Nanobody substitutions against a PadR family regulator

The target is a PadR family transcriptional regulator from Arsenicicoccus dermatophilus.

Target sequence: MKDVDARWPQAWVRAVLEPALLTVLATGPAHGYALAEALADAGFGRLRGGSLYPVLARLEEAGHVTTTWQEGAGGPGRRTYAITAKGHARRAQELAEITALVHVLHDWESATGDPDPDAKEEP

Starting nanobody, numbered sequentially rather than by an antibody scheme: QVQLVESGGGLVQAGGTLKLSCAASGSTFDFLIMAWYRQAPGKQRELVASITRNGYTNYADSVKGRFTISKDNAENTLYLRMNSLKPEDTAVYYCKALLTVDGELHVYWGQGTQVTVSS

Folding the sequences together gives this model.
Amino acid sequence: MKDVDARWPQAWVRAVLEPALLTVLATGPAHGYALAEALADAGFGRLRGGSLYPVLARLEEAGHVTTTWQEGAGGPGRRTYAITAKGHARRAQELAEITALVHVLHDWESATGDPDPDAKEEP
Amino acid sequence: QVQLVESGGGLVQAGGTLKLSCAASGSTFDFLIMAWYRQAPGKQRELVASITRNGYTNYADSVKGRFTISKDNAENTLYLRMNSLKPEDTAVYYCKALLTVDGELHVYWGQGTQVTVSS
């Protein structure tokens, strides 16, 4: 398979695409090209427009981003996306929850791999 | 105006080492992400390695373990150390950066530096 530079499994990319887009937008407003390039550089692979823009639309509907339409000077117009205060809060919540999930998985590994897994359940 | 200028390319024998540099000028050096891409003759440009603002790295599978990306914020410079070079690493290497300019995120590319690995 050519032209896919994904470092992460596609299931993971789909699961975290919203907080990923909010994270890029937390650095500043951007149009779709810059968002796609940032995600590609981060190892998410080259997202097709049919994957990227529906997610941006859902973020806008939920109030996490705003858009501004800019008419092109002799060319096609474009949308610039900007994160909102609600989007910043949503990003922080989602990242904290992902971190907590990772800790749960590690905790279960310690319990199953610990030489004395019952030691933590003292009466 | 932001400019990215690569250097450090050249001819090297297989198994050798090179260190590429990309000097950034025209703005404060605070990028969202910087990357090295390469393009071999007749092939599409491909991601080689990237590094985020806070230092998290990503590598193409073909170079993992052989190449190391790094940056020096005080010198406004991105690096790629390439060890155990192979003929298939022959390509033009490009520096890329995503940086906010006038409140909007933009993509910048360097002009490229040639790396040639002989058998």

All structures and outcomes here are computed predictions, and none comes from an experiment.

1. Problem: With the starting nanobody as the reference, what do S50G in CDR2 and L105P in CDR3 do? Solution: Predicted binding is greatly reduced, and the candidate has no reliable docked position. Binder S50 normally hydrogen bonds to the backbone of target D41, while binder L105 forms a backbone hydrogen bond with target P29. Glycine lacks the hydroxyl and proline lacks the backbone NH, so either substitution could be responsible.

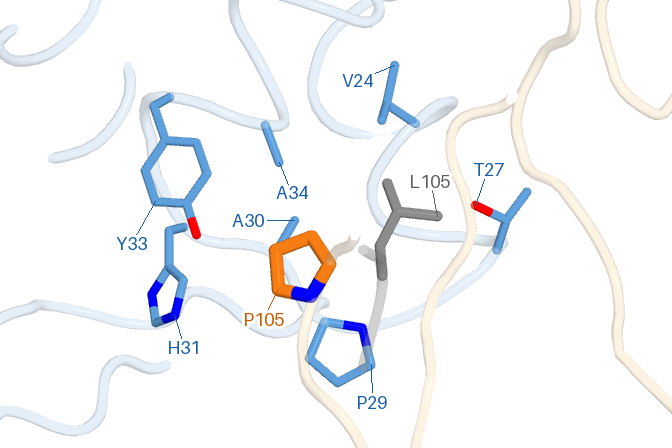
L105P near target P29, A30 and H31, with the old side chain gray, the new one orange and target residues blue. Throughout, dashed lines are the polar contacts of just the one model drawn; a bond that most other predictions lack is treated as absent in the text.

2. Problem: How does L98N in CDR3 compare with the reference? Solution: The modelled interaction gets stronger, and this candidate becomes the reference. Leucine rests against target E37 and A38, whereas asparagine keeps the A38 contact and hydrogen bonds to target D41. Binder Y37 also packs against D41 now, though binder L32 leaves target T27. A polar amide beside an acidic residue plausibly explains the gain.

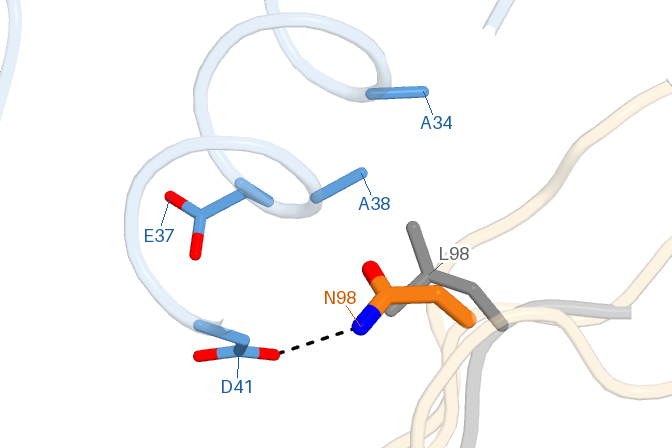
L98N beside target E37, A38 and D41.

3. Problem: What follows from pairing A35H in CDR1 with E104F in CDR3? Solution: The candidate is predicted to bind far worse, with no dependable pose, and is set aside. Binder A35 just grazes target D41, and binder E104 hydrogen bonds to target H31. Histidine may crowd the D41 site, and phenylalanine cannot make that hydrogen bond, but their effects cannot be separated.

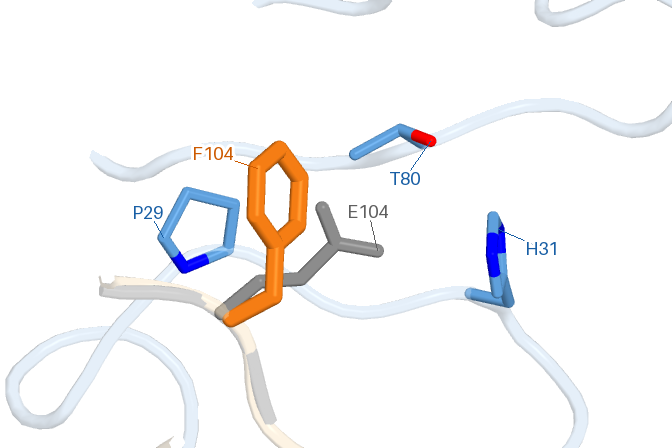
E104F with target P29, H31 and T80.

4. Problem: How does a candidate with N58L in CDR2 and E104M fare? Solution: Predicted binding is improved, and both substitutions enter the reference. Binder position 58 moves from target R7 to W8 and A42, while binder T57 loses a backbone hydrogen bond to R7. M104 trades the hydrogen bond to target H31 for packing against A30, H31 and T80. Added nonpolar contact probably helps, although neither substitution is tested alone.

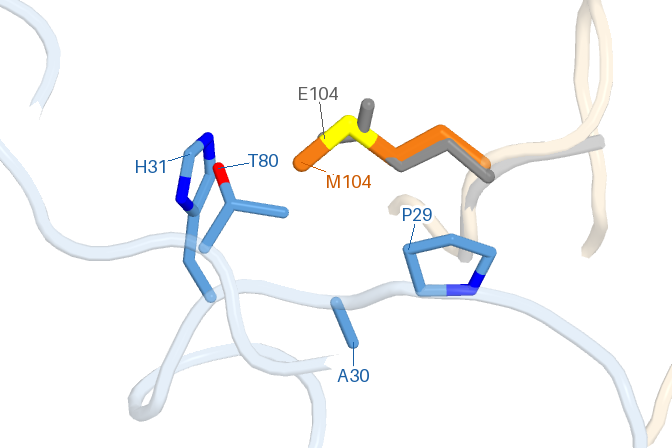
E104M among target P29, A30, H31 and T80.

5. Problem: What happens with F29S in CDR1, T52M in CDR2 and N98I? Solution: This candidate is predicted to bind better and takes over as the reference. Binder position 29 has no lasting target contact either way. M52 reaches target A42, which threonine does not, while binder I33 lets go of it. I98 gives up the hydrogen bond to target D41 and packs against E37 and A38. That bond is evidently dispensable here, but the credit could belong to any of the substitutions.

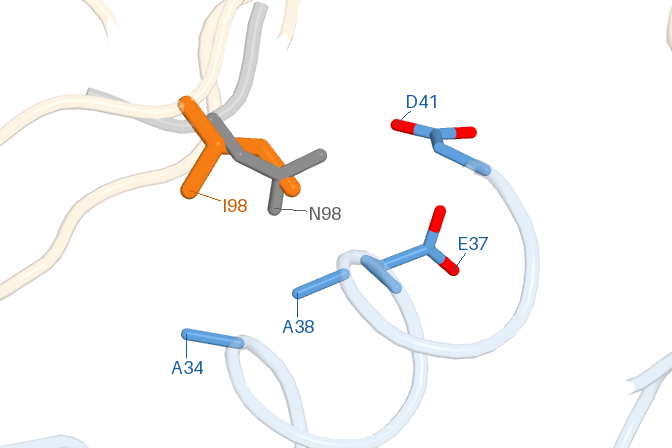
N98I next to target A34, E37, A38 and D41.

6. Problem: What is the effect of L58K with the CDR3 substitutions K96H and M104T? Solution: The modelled interaction gets much weaker, no convincing complex forms, and the reference stays. Binder K96 makes salt bridges with target E37 and D41, which a shorter, mostly neutral histidine is unlikely to maintain. Lysine at 58 also brings positive charge near target R7, and threonine at 104 has less reach than methionine. Each may contribute.

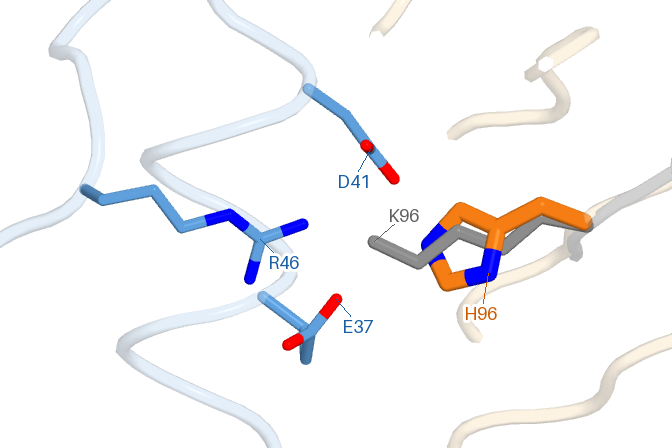
K96H, overlaid on the reference pose, with target E37, D41 and R46.

7. Problem: Do L32A in CDR1 and R53Y in CDR2 alter the prediction? Solution: Predicted binding is essentially unchanged, so neither is kept. Alanine loses the contact of L32 with target T27, and binder position 53 only brushes T27 as arginine or tyrosine. Elsewhere, binder I33 gains target A38, and binder Y37 loses its hydrogen bond to target R46. The L32 contact appears to matter little.

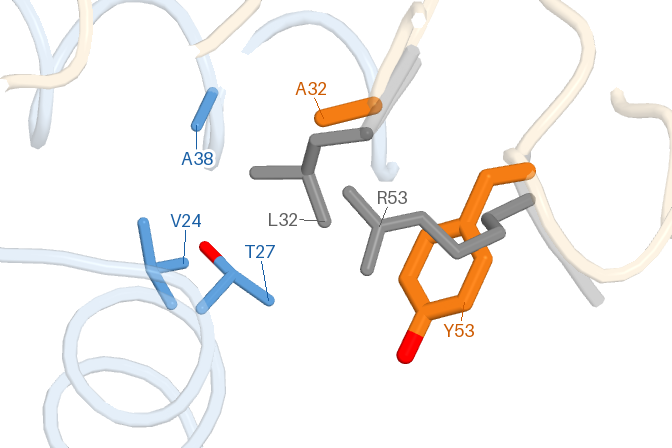
L32A and R53Y near target V24, T27 and A38.

8. Problem: What does K96R do by itself? Solution: The modelled interaction gets weaker, and lysine stays. Arginine retains the salt bridges to target E37 and D41 and the hydrogen bond to the E37 backbone, but no longer packs against D41. Binder L32 and L47 also lose packing contacts, while Y56 and L105 gain some. Charge alone seems insufficient, perhaps because the broad guanidinium group fits less well than lysine's compact amine.

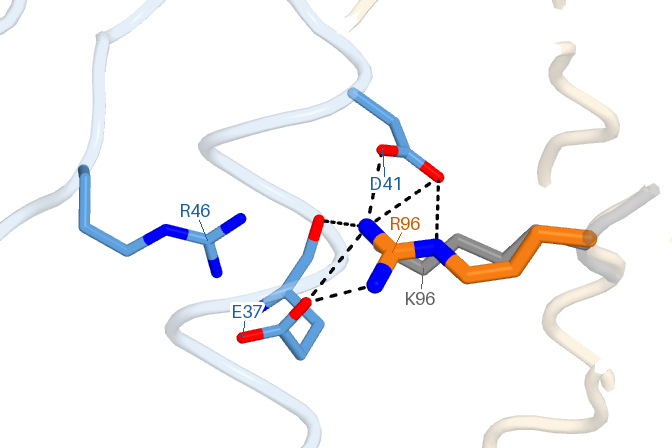
K96R with target E37, D41 and R46.

9. Problem: How do A35T and the CDR3 substitutions G103Y and V107P perform together? Solution: The modelled interaction stays about as strong, and the reference is retained. Binder T35 presses against target D41, which alanine only grazes, while position 103 remains at the fringe of target P29. Proline covers target Y33, A34 and E37 as valine does. Binder K96 loses its hydrogen bond to the E37 backbone, so small gains and losses may cancel.

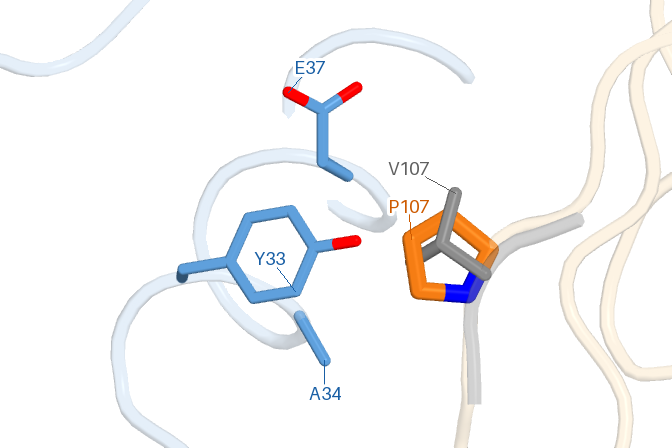
V107P against target Y33, A34 and E37.

10. Problem: What is predicted for K96S alone? Solution: Predicted binding is sharply reduced, the candidate finds no trustworthy pose, and it is dropped. Serine is short and uncharged, so it cannot replace the salt bridges from binder K96 to target E37 and D41. As the only substitution, it shows how heavily the modelled interface depends on this position.

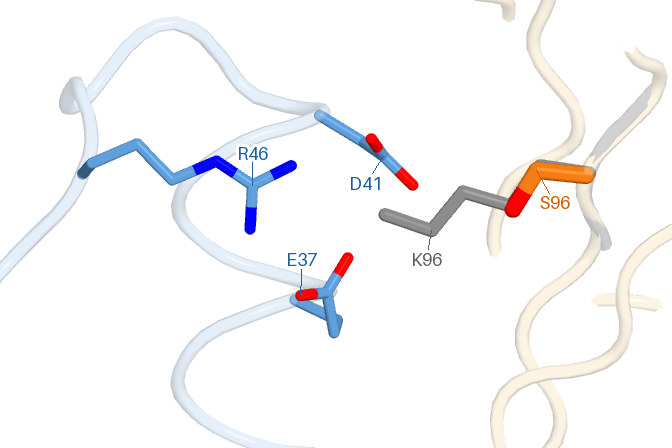
K96S, placed on the reference pose, beside target E37, D41 and R46.

11. Problem: What does V107P do without other substitutions? Solution: It leaves predicted binding about level and is not carried forward. Packing against target Y33, A34 and E37 persists. Binder H106 gains a hydrogen bond to target Y33 and binder I33 regains target A42, while binder K96 again loses its bond to the E37 backbone. Either compact nonpolar residue seems to suit this surface.

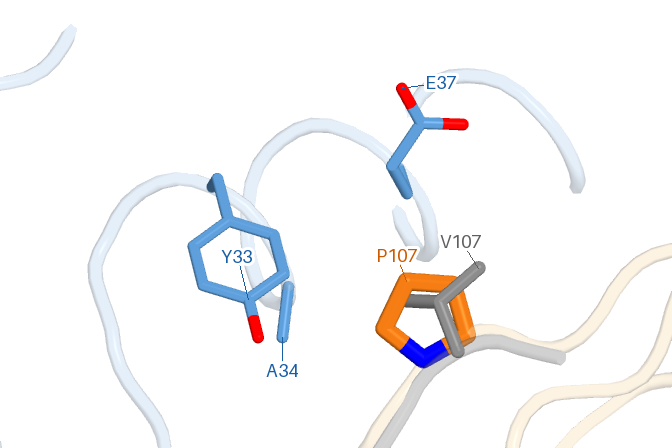
V107P with target Y33, A34 and E37.

12. Problem: How does I33T in CDR1 combined with K96H fare? Solution: The candidate is predicted to bind much worse, without a credible docked arrangement, so the reference holds. Both original binder residues pack against target D41, and K96 also supplies the salt bridges. Given candidate 10, losing lysine could be explanation enough, leaving the effect of I33T unknown.

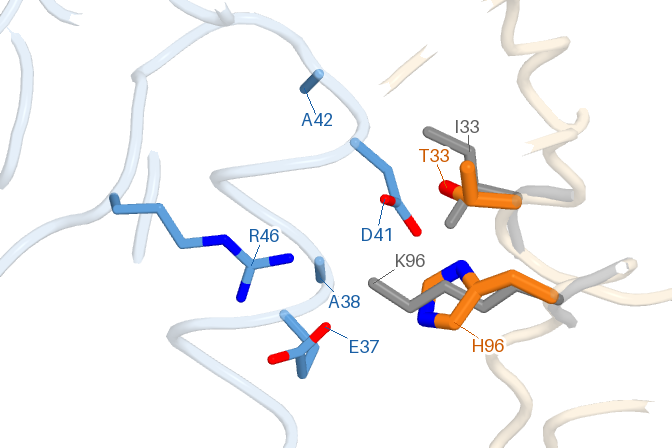
K96H and I33T, superposed on the reference pose, near target E37, D41, A42 and R46.

13. Problem: What comes of L58F with G103E? Solution: There is no appreciable change in predicted binding, and neither is adopted. Phenylalanine lies against target A6, R7 and G43 instead of W8 and A42, while binder L47 loses its hold on target D5. Binder E103, like glycine, scarcely meets target P29. These target loops appear to accept more than one packing arrangement.

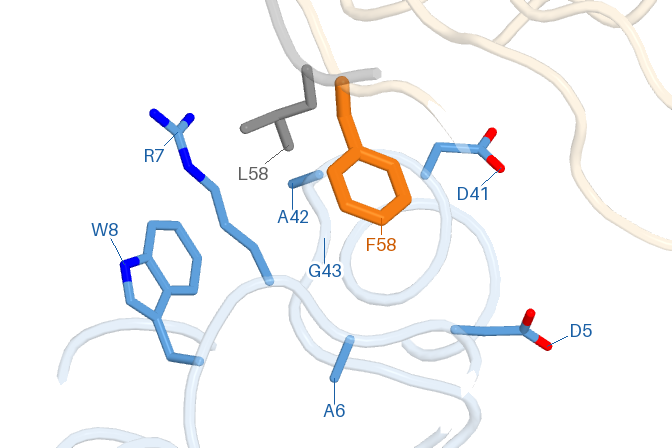
L58F among target A6, R7, W8, A42 and G43.

14. Problem: What about D30N in CDR1, L58N and H106E in CDR3? Solution: The candidate is predicted to bind about as well as the reference, which remains in place. Binder positions 30 and 106 make no persistent target contact before or after. N58 only skims target R7, D41, A42 and G43, while binder Y56 gains a hydrogen bond to R7. Leucine's packing thus looks optional, hinting that E104M may matter more in candidate 4.

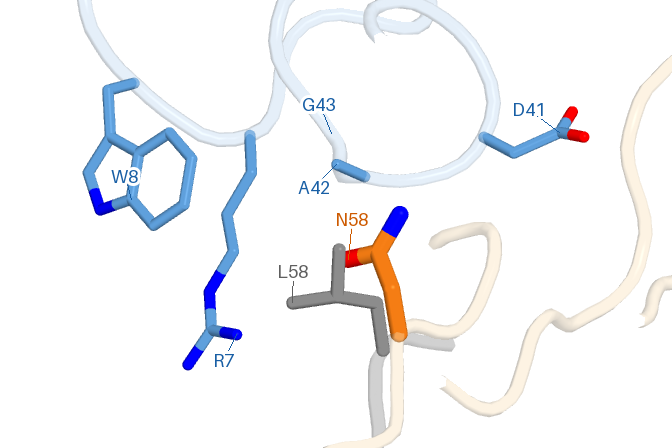
L58N near target R7, W8, D41, A42 and G43.

15. Problem: What results from S50R, R53F and L58F, all in CDR2? Solution: Predicted binding is greatly reduced, and the candidate is discarded. The pose shifts, with binder R50 still hydrogen bonding to the backbone of target D41 but no longer packing against it. Binder F53 makes no stable contact, and F58 rests on target R7. Candidates 7 and 13 tolerate aromatic residues at 53 and 58, making the bulky arginine the likeliest cause, though it is not isolated.

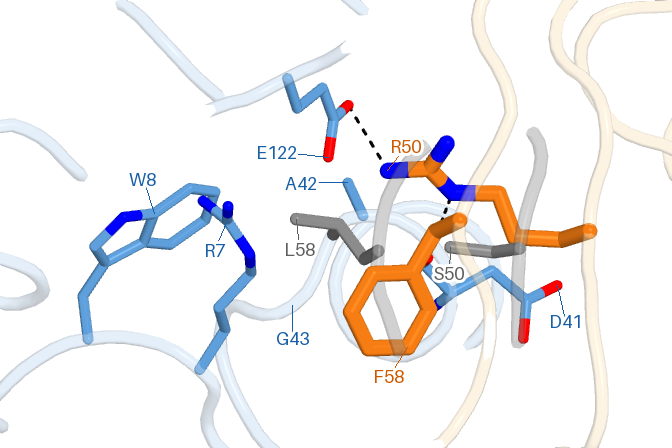
L58F and S50R with target R7, W8, D41, A42 and G43.

16. Problem: How does S50Q alone compare? Solution: It is predicted to bind worse, so serine stays. Glutamine packs against target D41 but loses the hydrogen bond to its backbone. Binder Y37 also loses its bond to target R46, and binder L47 its packing on target D5. Together with the glycine and arginine candidates, this suggests that the site needs both small size and a hydrogen bond donor.

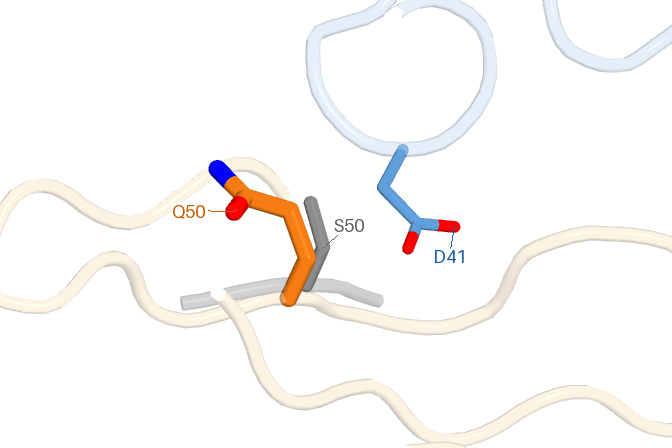
S50Q beside target D41.

17. Problem: What do L58V and the CDR3 substitutions V101A and M104E do together? Solution: The modelled interaction gets far weaker, and none is retained. Binder V58 keeps target A42 but loses W8, and position 101 has no consistent contact either way. E104 forms a salt bridge with target R78 in place of methionine's packing against P29, A30, H31 and T80. Binder Y37 and L47 lose contacts too. Since position 58 tolerates other residues, losing methionine is the leading suspect, despite the new salt bridge.

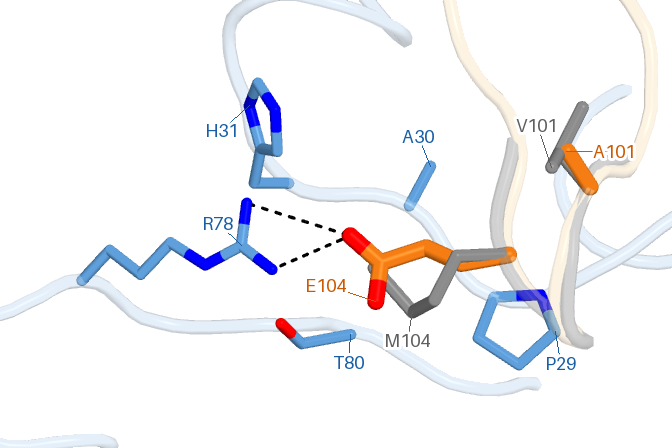
M104E and V101A with target P29, A30, H31, R78 and T80.

18. Problem: What is the outcome of I33R with I98F? Solution: This candidate is predicted to bind much worse, leaving the reference as it is. Binder R33 abandons isoleucine's packing against target D41 and makes only glancing contact with V24, T27 and A38. F98 adds target A34 to E37 and A38, but binder L32 loses target T27 and binder Y37 loses its bond to target R46. Either larger side chain may disturb the fit.

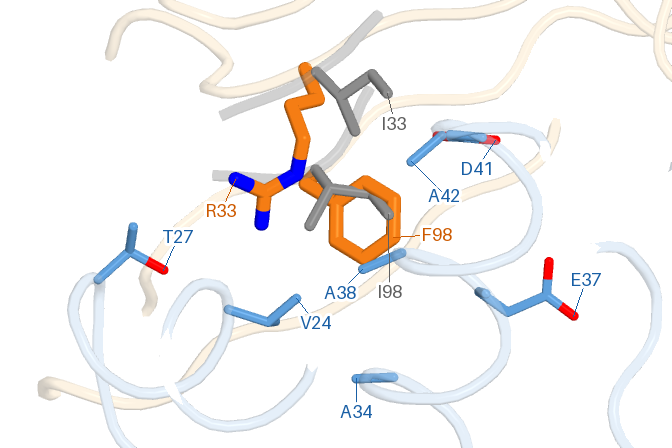
I98F and I33R near target V24, T27, A34, E37, A38 and D41.

The best design overall is candidate 5, which differs from the start by F29S, T52M, N58L, L98I and E104M. It is predicted to bind far better than the starting nanobody, and its interface is modelled with confidence.

Final sequence: QVQLVESGGGLVQAGGTLKLSCAASGSTSDFLIMAWYRQAPGKQRELVASIMRNGYTLYADSVKGRFTISKDNAENTLYLRMNSLKPEDTAVYYCKAILTVDGMLHVYWGQGTQVTVSS

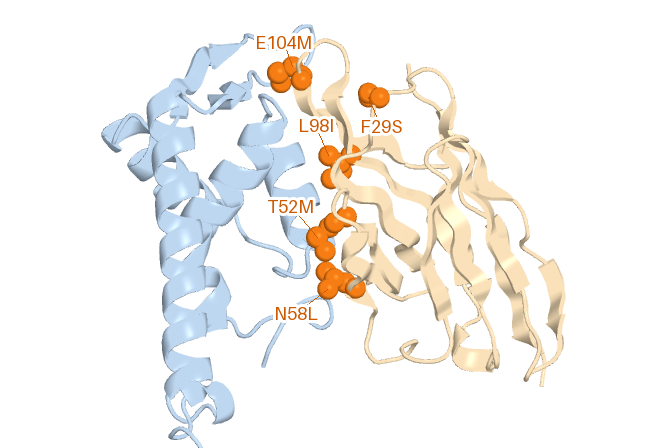
The final complex, with the target pale blue, the binder pale orange and the side chains that differ from the start as orange spheres.

Above all, the predictions favor a binder that engages the target's acidic helical pair, E37 and D41. Lysine at binder position 96 bridges both, and a small serine at 50 hydrogen bonds to the D41 backbone. Binder I33, Y37 and L47 complete the surroundings of D41.

Around this polar core, the predictions favor moderately sized nonpolar side chains: methionine at 104 against target P29, A30, H31 and T80, valine or proline at 107 against target Y33, A34 and E37, and methionine at 52 against target A42. Isoleucine at 98 suits target E37 and A38, although asparagine also serves there and outperforms leucine. Support for M52, I98 and M104 comes only from combined substitutions. Binder positions 32, 53, 58 and 103 appear more permissive.

The predictions argue most clearly against replacing K96, even with arginine, or enlarging S50. Less certainly, they disfavor a polar residue at 104, proline at 105, where the binder's backbone bonds to target P29, and bulky side chains at 33, 35 or 98.